Scientist: The target is the ribosome maturation factor RimP from an Ignavibacteriota bacterium, a protein that helps assemble the small ribosomal subunit. Its sequence, possibly one domain of the whole, is MEKEILKQEIDSIVSQEGFFLIEFILRGDKKQRIIEVYIDGKEAVTSSVCAELSRIIKDKIESEQLIDSNYRLDVSSPGIERPLKFLEQYHKHINRNFEVHYKAGDEKRKIEGKLIRIDGDKLIFEVKPKSAKVPDEYEINFKDINKAKVLISF
The binder is a nanobody, and the starting design reads QVQLVESGGGPVEAGGSLRLSCAASGRTDSIRFMAWFRQAPGKEREFLSVLSFRLGWTSIADSVKGRFTMSRDPAKITVYLQMNGLKPEDTAVYYCAAAAGAVFRGDAWILYNPDWGQGTQVTVSS

Backbone model:
Amino acid sequence: MEKEILKQEIDSIVSQEGFFLIEFILRGDKKQRIIEVYIDGKEAVTSSVCAELSRIIKDKIESEQLIDSNYRLDVSSPGIERPLKFLEQYHKHINRNFEVHYKAGDEKRKIEGKLIRIDGDKLIFEVKPKSAKVPDEYEINFKDINKAKVLISF
Amino acid sequence: QVQLVESGGGPVEAGGSLRLSCAASGRTDSIRFMAWFRQAPGKEREFLSVLSFRLGWTSIADSVKGRFTMSRDPAKITVYLQMNGLKPEDTAVYYCAAAAGAVFRGDAWILYNPDWGQGTQVTVSS
């Protein structure tokens, strides 16, 4: 009850500011609760964005007394290794390499490829087979993706 | 209500620069976002940029990224669109919008119940 109300208020705040709530965790004990809020969006989640969202969320928690104990609030982006949940998250990763698990009919498939384009709800990945001179393009509907994550490159 | 006044439009030669301004007045305390759009003759209105007043972030359309920059006045509810490297295809009426909410959905920013300015004409000659 208390956790669900808190999550709804935070989701509302984050959404109104043009971002997405990725994950909400409430943990800790009576001495101190820990609220972890992971957000993402079309634009980068900077430290400034996190700081301002923290202030807005704290103001809401305190004005409506959504938590009756001491607490710490952490607002951050998910790590780059976390799979993407929303189509809108992909835009800032165009030209990045991905590991994508998706459905092709009844089969589960996996590719590693570079996201080169987004056409509506379709993601176009460039995959270069070892023996090919020209990369193949894979068109994958977002609905068919089970899991996709950006591959870290140095 | 919110009243929006655009200024800074006019003729400019290709390769030139212009800076558009949009000043908001009236009931401005509910404004969380301001944005720039444009509409060329015979075309649909095109999103260019949006700025969050509370969080300070901006988002620029890919078609003008690198050439256009959106900013705000720190002291008043005024936003700017700096347009560099102007091309004849940038010729359009440029509109300012203000809203209490914005969402990125699909591949576009959508403003909730926006107030619009009257627009300012930008004409880029070759």
How does it sit?

Colleague: Mainly on a helix and the loop after it, around the target's S15 to F19, with a second helix (V49 to I56), the K42–E43 loop, and E88 and H91 alongside. I count residues straight along each chain. In CDR1, the binder's R32 pairs with the target's Q16 and E17, and F33 lies against E17. In CDR2, R54 forms a salt bridge with E17 and touches I56, L55 fills a patch of E17, F19, E52 and L53, W57 covers F19, and S59 hydrogen-bonds to E43. In CDR3, F104 rests on K42, E88 and H91, the backbone of G106 bonds to E88, and W109 covers G18 and K42. The binder's K65 sits near K42, two positive charges together.

Scientist: How firm is any of that?

Colleague: The structures are computer models, and every verdict on binding comes from a predicted interface score, not a measurement.

Scientist: Start with R32→S. The arginine hydrogen-bonds to the target's Q16 and forms a salt bridge with E17. What does serine do?

Colleague: The mutation is computed to be strongly unfavorable, so the starting design remains the running best. The model gives no trustworthy placement for S32. A likely reason is that serine has no positive charge to offer E17.

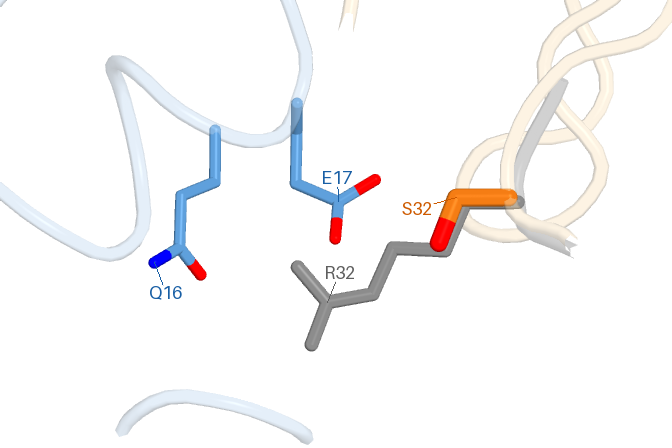
Close-up of R32→S laid onto the earlier design's pose, with the old side chain gray, the new one orange and the target's Q16 and E17 blue. Each close-up shows one of several predicted models, with close polar atoms joined by dashes; a bond that most other predictions lack is treated as absent in the text.

Scientist: Next, L55→D. That leucine lies against the target's E17, F19, E52 and L53.

Colleague: This design scores far below the running best, which stays put. No reliable contacts can be read for D55. An acid probably suits the spot badly, since it would replace a greasy side chain next to F19 and L53 and bring negative charge near E17 and E52.

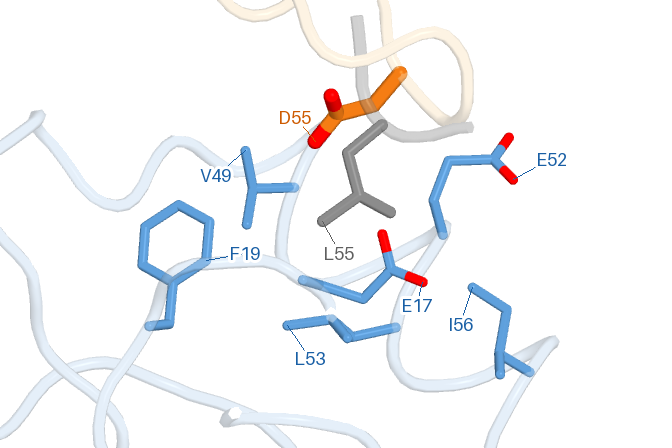
Close-up of L55→D laid onto the earlier design's pose, with the target's E17, F19, V49, E52, L53 and I56.

Scientist: And L55→S, which is small and uncharged, in the same patch?

Colleague: The modelled interaction gets much weaker, and L55 is kept. Again the pose is too uncertain to interpret. Serine carries no charge to blame, so the loss of greasy bulk is the likelier problem here.

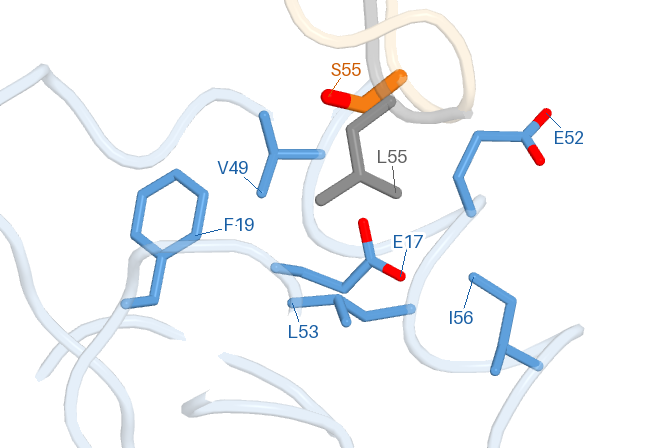
Close-up of L55→S laid onto the earlier design's pose, with the target's E17, F19, V49, E52, L53 and I56.

Scientist: Then L55→Y puts bulk back at that position, with a ring and a hydroxyl.

Colleague: It too scores far below the running best, and leucine stays. Y55 has no dependable placement either. Tyrosine is larger and more polar than leucine, so perhaps the patch has no room for it.

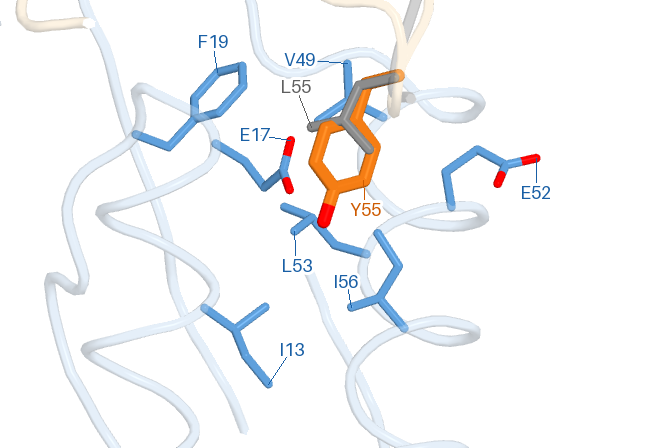
Close-up of L55→Y laid onto the earlier design's pose, with the target's I13, E17, F19, V49, E52, L53 and I56.

Scientist: Two positions along, W57→F. The tryptophan hydrogen-bonds to the backbone of the target's E17 and covers F19.

Colleague: This mutation is computed to be highly favorable and becomes the running best. F57 gives up the bond to E17 but still covers F19, and now reaches E43. Elsewhere, the backbone of the binder's A102 pairs with that of the target's Q16, while R32 loses its hydrogen bond to Q16. Perhaps the smaller ring lets the surfaces settle together better.

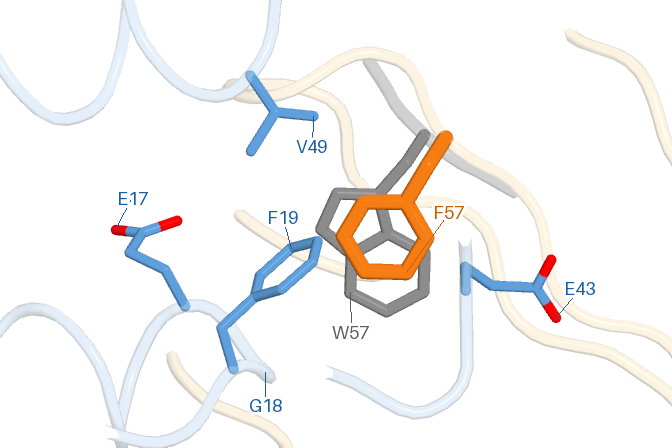
Close-up of W57→F, with the target's E17, G18, F19, E43 and V49.

Scientist: With F57 in place, take F104→D in CDR3. The phenylalanine rests on the target's K42, E88 and H91.

Colleague: The modelled interaction becomes much weaker, so F104 stays. D104 has no confident position. The contacts don't settle why: an acid could suit K42, but it would sit poorly beside E88, and the ring's surface is gone.

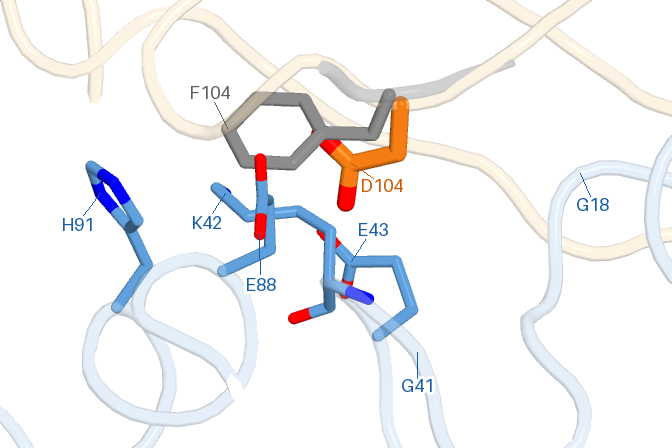
Close-up of F104→D laid onto the earlier design's pose, with the target's G18, G41, K42, E43, E88 and H91.

Scientist: Does F104→L, greasy but without the ring, fare differently against K42, E88 and H91?

Colleague: No, it also scores far below the running best, which is unchanged. The model doesn't commit to a placement for L104. Leucine lacks the flat aromatic face that can rest on a lysine or histidine, which may be what is missed.

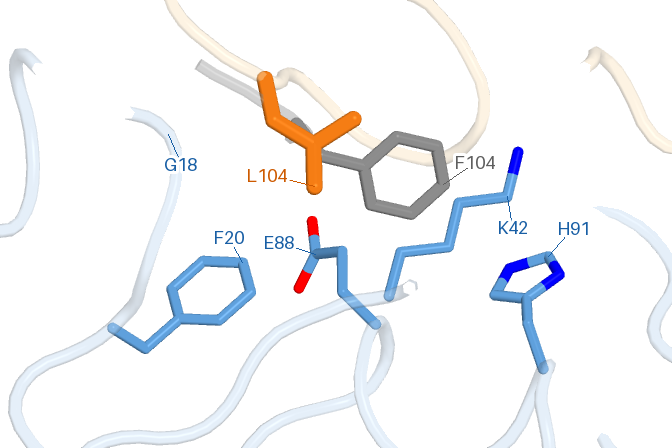
Close-up of F104→L, with the target's G18, F20, K42, E88 and H91.

Scientist: Back in CDR2, R54→L. The arginine has its salt bridge with the target's E17 and touches I56, though the target's own R55 is close by.

Colleague: It is computed to be strongly unfavorable, and R54 is retained. The binder moves to a different site, where L54 lies against the target's G79, I80, V150 and I152 and its backbone bonds to R96. Without the charge pair to E17, the original site may simply hold the binder less well.

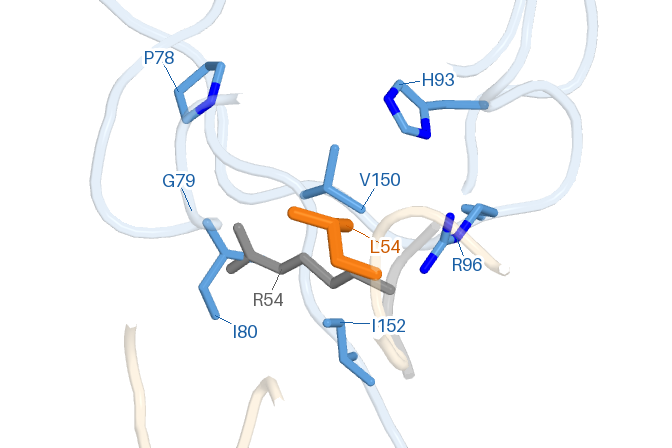
Close-up of R54→L with the old binder laid onto the new pose, showing the target's P78, G79, I80, H93, R96, V150 and I152.

Scientist: Now two mutations together, A100→S and V103→T. A100 only grazes the target's Q16, and V103 grazes S15 and G18.

Colleague: The pair scores clearly above the running best and replaces it. S100 has no steady contact with the target, while the side chain of T103 hydrogen-bonds to the backbone of S15. That new bond is a plausible source of the gain, but the two mutations aren't tested apart.

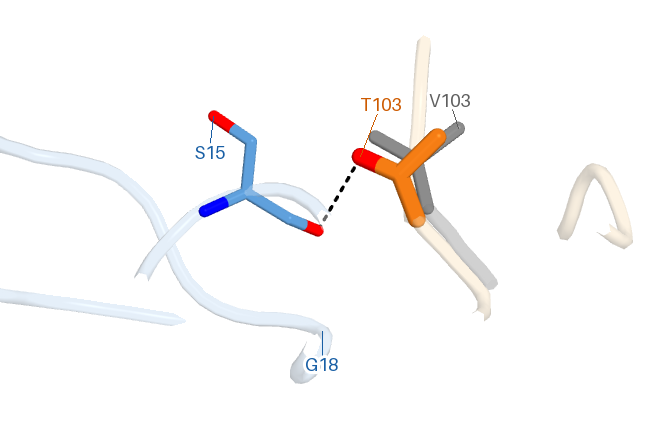
Close-up of V103→T, with the target's S15 and G18.

Scientist: From that design, a triple: F33→Q, R54→Y and L55→S. F33 lies on the target's E17, R54 on I56, and L55 on E17, F19, V49, E52 and L53.

Colleague: The modelled interaction gets far weaker, and all three original residues stay. None of the new side chains has a reliable placement. The loss of L55 fits what serine does there alone, but the shares of the other two can't be separated.

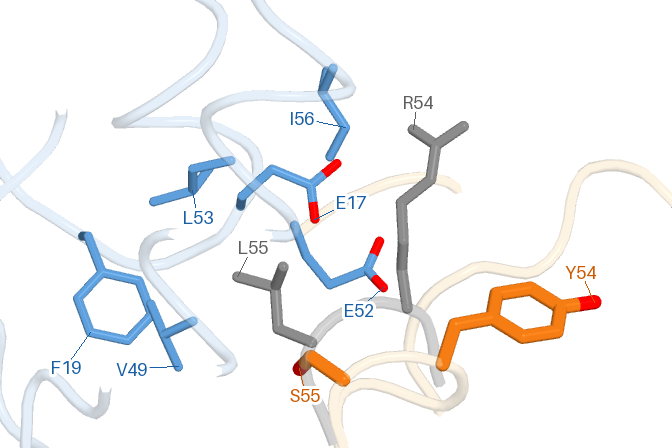
Close-up of L55→S and R54→Y laid onto the earlier design's pose, with the target's E17, F19, V49, E52, L53 and I56.

Scientist: What of R54→E with F57→I? R54 touches the target's I56, and F57 covers F19 and E43.

Colleague: Together they are computed to be unfavorable, by a plain rather than a large margin, so the running best holds. E54 ends up near the target's E52, and I57 keeps F19 but loses E43. Two like charges side by side probably hurt, though the loss can't be assigned to either mutation.

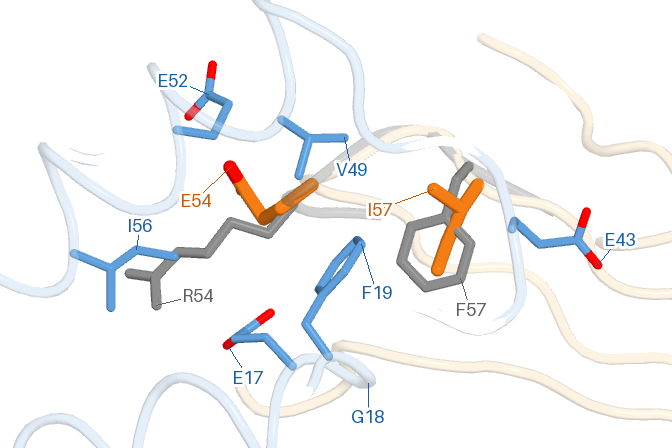
Close-up of F57→I and R54→E, with the target's E17, G18, F19, E43, V49, E52 and I56.

Scientist: Then S59→L with F104→I. S59 hydrogen-bonds to the target's E43, and F104 lies on F20, K42, E88 and H91.

Colleague: This design falls far below the running best, and neither mutation is kept. Neither new residue can be placed with confidence. Leucine can't make the side-chain hydrogen bond to E43, and isoleucine has no ring; either could matter.

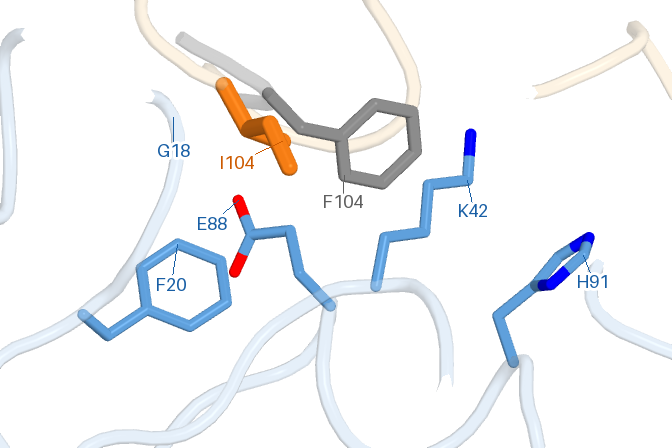
Close-up of F104→I, with the target's G18, F20, K42, E88 and H91.

Scientist: A102→Q and T103→A come next. The backbone of A102 pairs with the target's Q16 and G18, and the side chain of T103 bonds to the backbone of S15.

Colleague: The modelled interaction is much weaker, so A102 and T103 remain. Q102 keeps the backbone pairing with Q16 but not with G18, A103 only grazes G18, and the binder's Y112 comes off Q16. Alanine can't replace threonine's side-chain bond, which may be part of the loss.

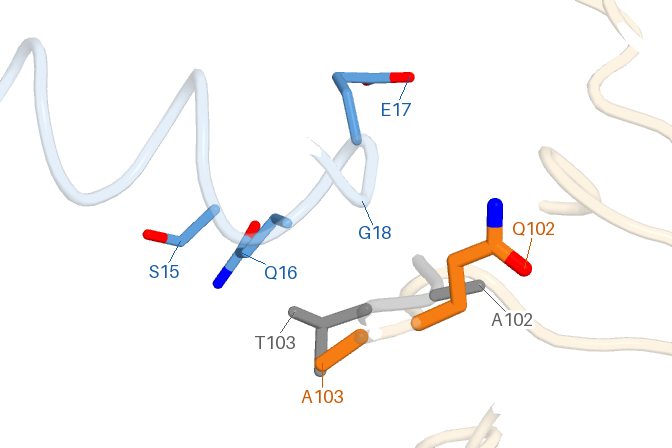
Close-up of A102→Q and T103→A, with the target's S15, Q16, E17 and G18.

Scientist: And L55→T with T58→L? L55 covers the target's E17, F19, V49, E52 and L53, while T58 just brushes E43.

Colleague: The pair is computed to be strongly unfavorable, and the running best stands. T55 touches only E52, and L58 brushes E43 just as T58 does. Threonine is smaller and more polar than leucine, so the emptied patch is the likelier cause, though not an isolated one.

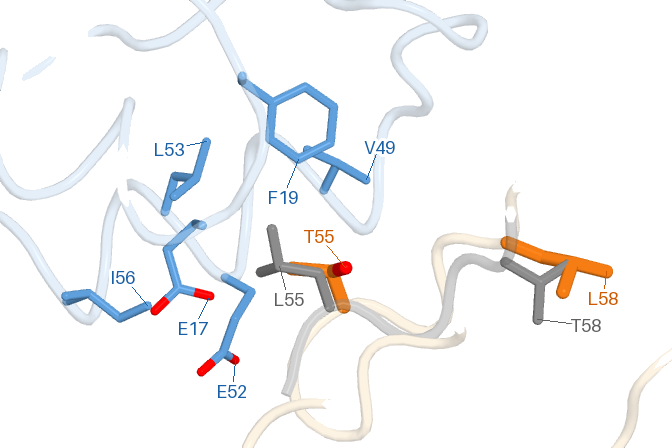
Close-up of L55→T and T58→L, with the target's E17, F19, V49, E52, L53 and I56.

Scientist: Y112→E on its own: the tyrosine rests on the target's Q16.

Colleague: It scores level with the running best, and Y112 is kept. E112 still rests on Q16, so an uncharged, polar neighbor may accept either side chain.

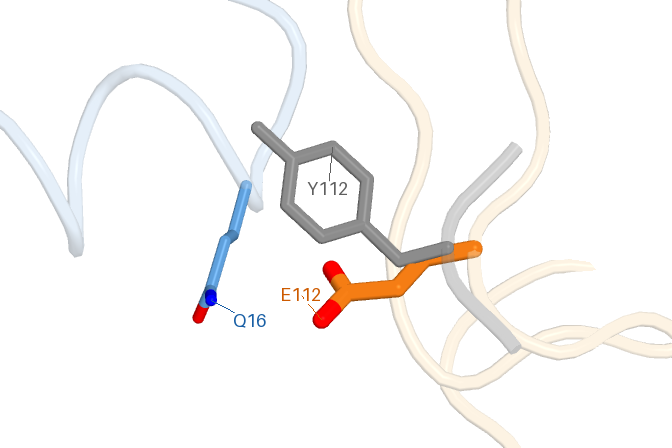
Close-up of Y112→E, with the target's Q16.

Scientist: Another triple: F33→Y, L55→E and Y112→N. F33 lies on the target's E17, L55 on its five-residue patch, and Y112 on Q16.

Colleague: This one lands far below the running best, which doesn't change. The model offers no dependable contacts for any of the three. E55 would put an acid near the target's E17 and E52, a probable handicap, but the mutations come as a set.

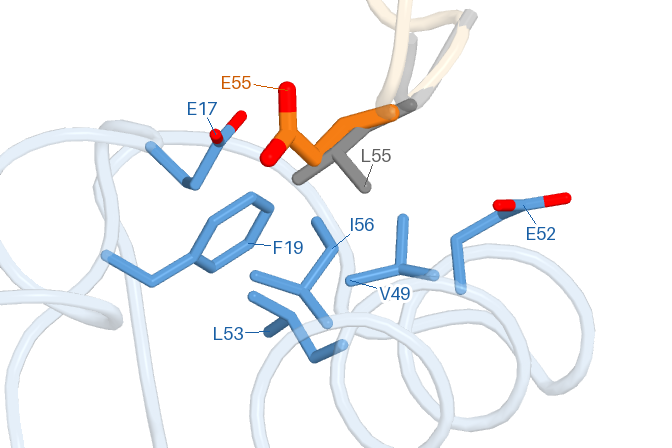
Close-up of L55→E laid onto the earlier design's pose, with the target's E17, F19, V49, E52, L53 and I56.

Scientist: T103→R, F104→D and W109→Y together. T103 bonds to the backbone of the target's S15, F104 lies on F20, K42, E88 and H91, and W109 covers G18 and K42.

Colleague: The set is computed to be favorable by a plain margin, and becomes the running best. R103 only grazes S15. D104 stays against F20 and K42, and its side chain bonds to the backbone of K42. Y109 keeps G18. The binder's D62 gains a salt bridge with K42, and D107 reaches H91, while L55 leaves V49 and G106 drops its bond to E88. More acid around K42 may explain the gain, but no single mutation can claim it.

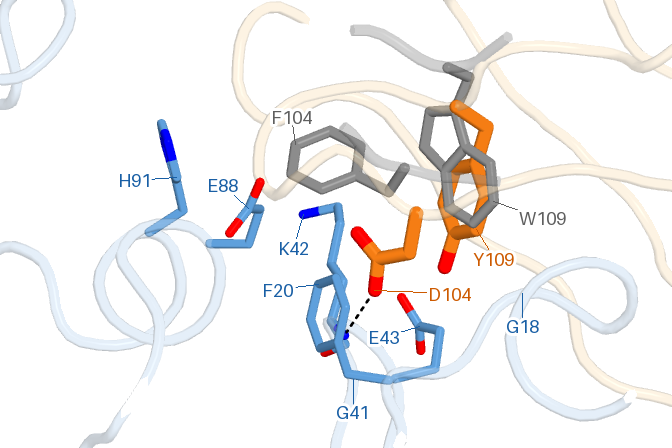
Close-up of F104→D and W109→Y, with the target's G18, F20, G41, K42, E43, E88 and H91.

Scientist: From there, A102→Y and D104→H. The backbone of A102 pairs with the target's Q16 and G18, and D104 holds F20 and K42.

Colleague: The modelled interaction gets much weaker, and both mutations are dropped. Neither Y102 nor H104 is placed reliably. Histidine lacks the negative charge that suits K42, and tyrosine is far bulkier than alanine; the two effects aren't separated.

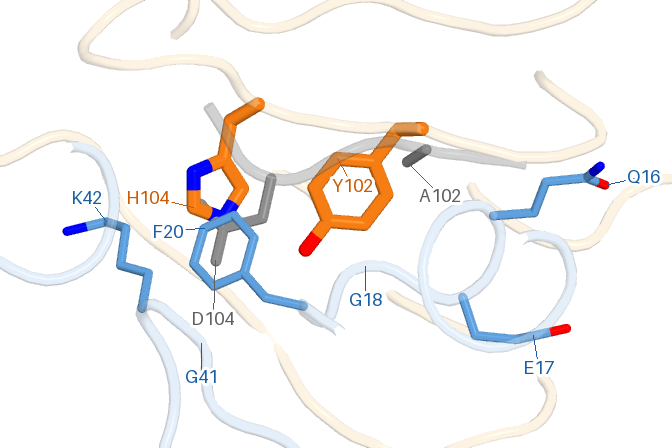
Close-up of D104→H and A102→Y laid onto the earlier design's pose, with the target's Q16, E17, G18, F20, G41 and K42.

Scientist: So which design stands at the end?

Colleague: The one carrying W57→F, A100→S, V103→R, F104→D and W109→Y, which scores far above the starting design. Its sequence is QVQLVESGGGPVEAGGSLRLSCAASGRTDSIRFMAWFRQAPGKEREFLSVLSFRLGFTSIADSVKGRFTMSRDPAKITVYLQMNGLKPEDTAVYYCAAASGARDRGDAYILYNPDWGQGTQVTVSS

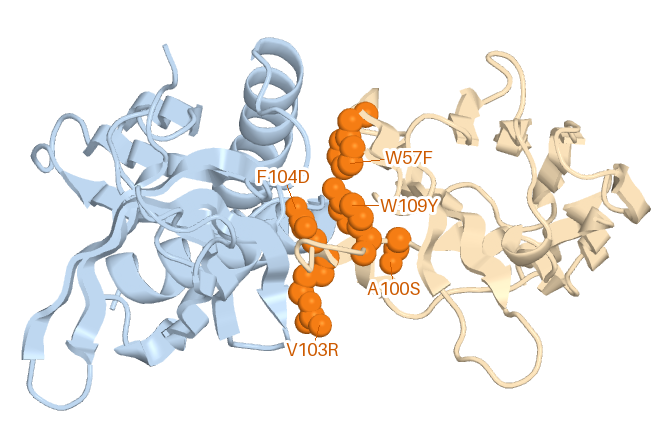
The whole final complex, with the target pale blue, the binder pale orange and the side chains that differ from the start shown as orange spheres.

Scientist: What does this target want from a binder?

Colleague: The predictions most consistently favor leucine at 55, against the target's F19, E52 and L53. Acids, small polar residues and tyrosine all score far lower there, alone or in company. At 57 they favor phenylalanine over tryptophan, on F19 and E43; isoleucine is tried only alongside R54→E.

At 54 they favor arginine, which pairs with E17 and touches I56. Leucine alone scores far lower, and an acid there sits near E52. R32 matters in the starting design, but it is no longer among the main contacts at the end, so that lesson is less sure.

Position 104 depends on its surroundings. Aspartate scores poorly alone in place of phenylalanine, yet belongs to a favorable set with R103 and Y109. Around K42, the final model has acids at 104 and 62, while the binder's K65 remains an untested like-charge neighbor.

Small A102, with its backbone pairing to Q16 and G18, looks worth keeping, as does S59 with its bond to E43, though both are changed only in combinations. Position 112 is more forgiving: tyrosine and glutamate score alike. The main things to avoid are polar or oversized side chains at 55 and acids facing E17 and E52.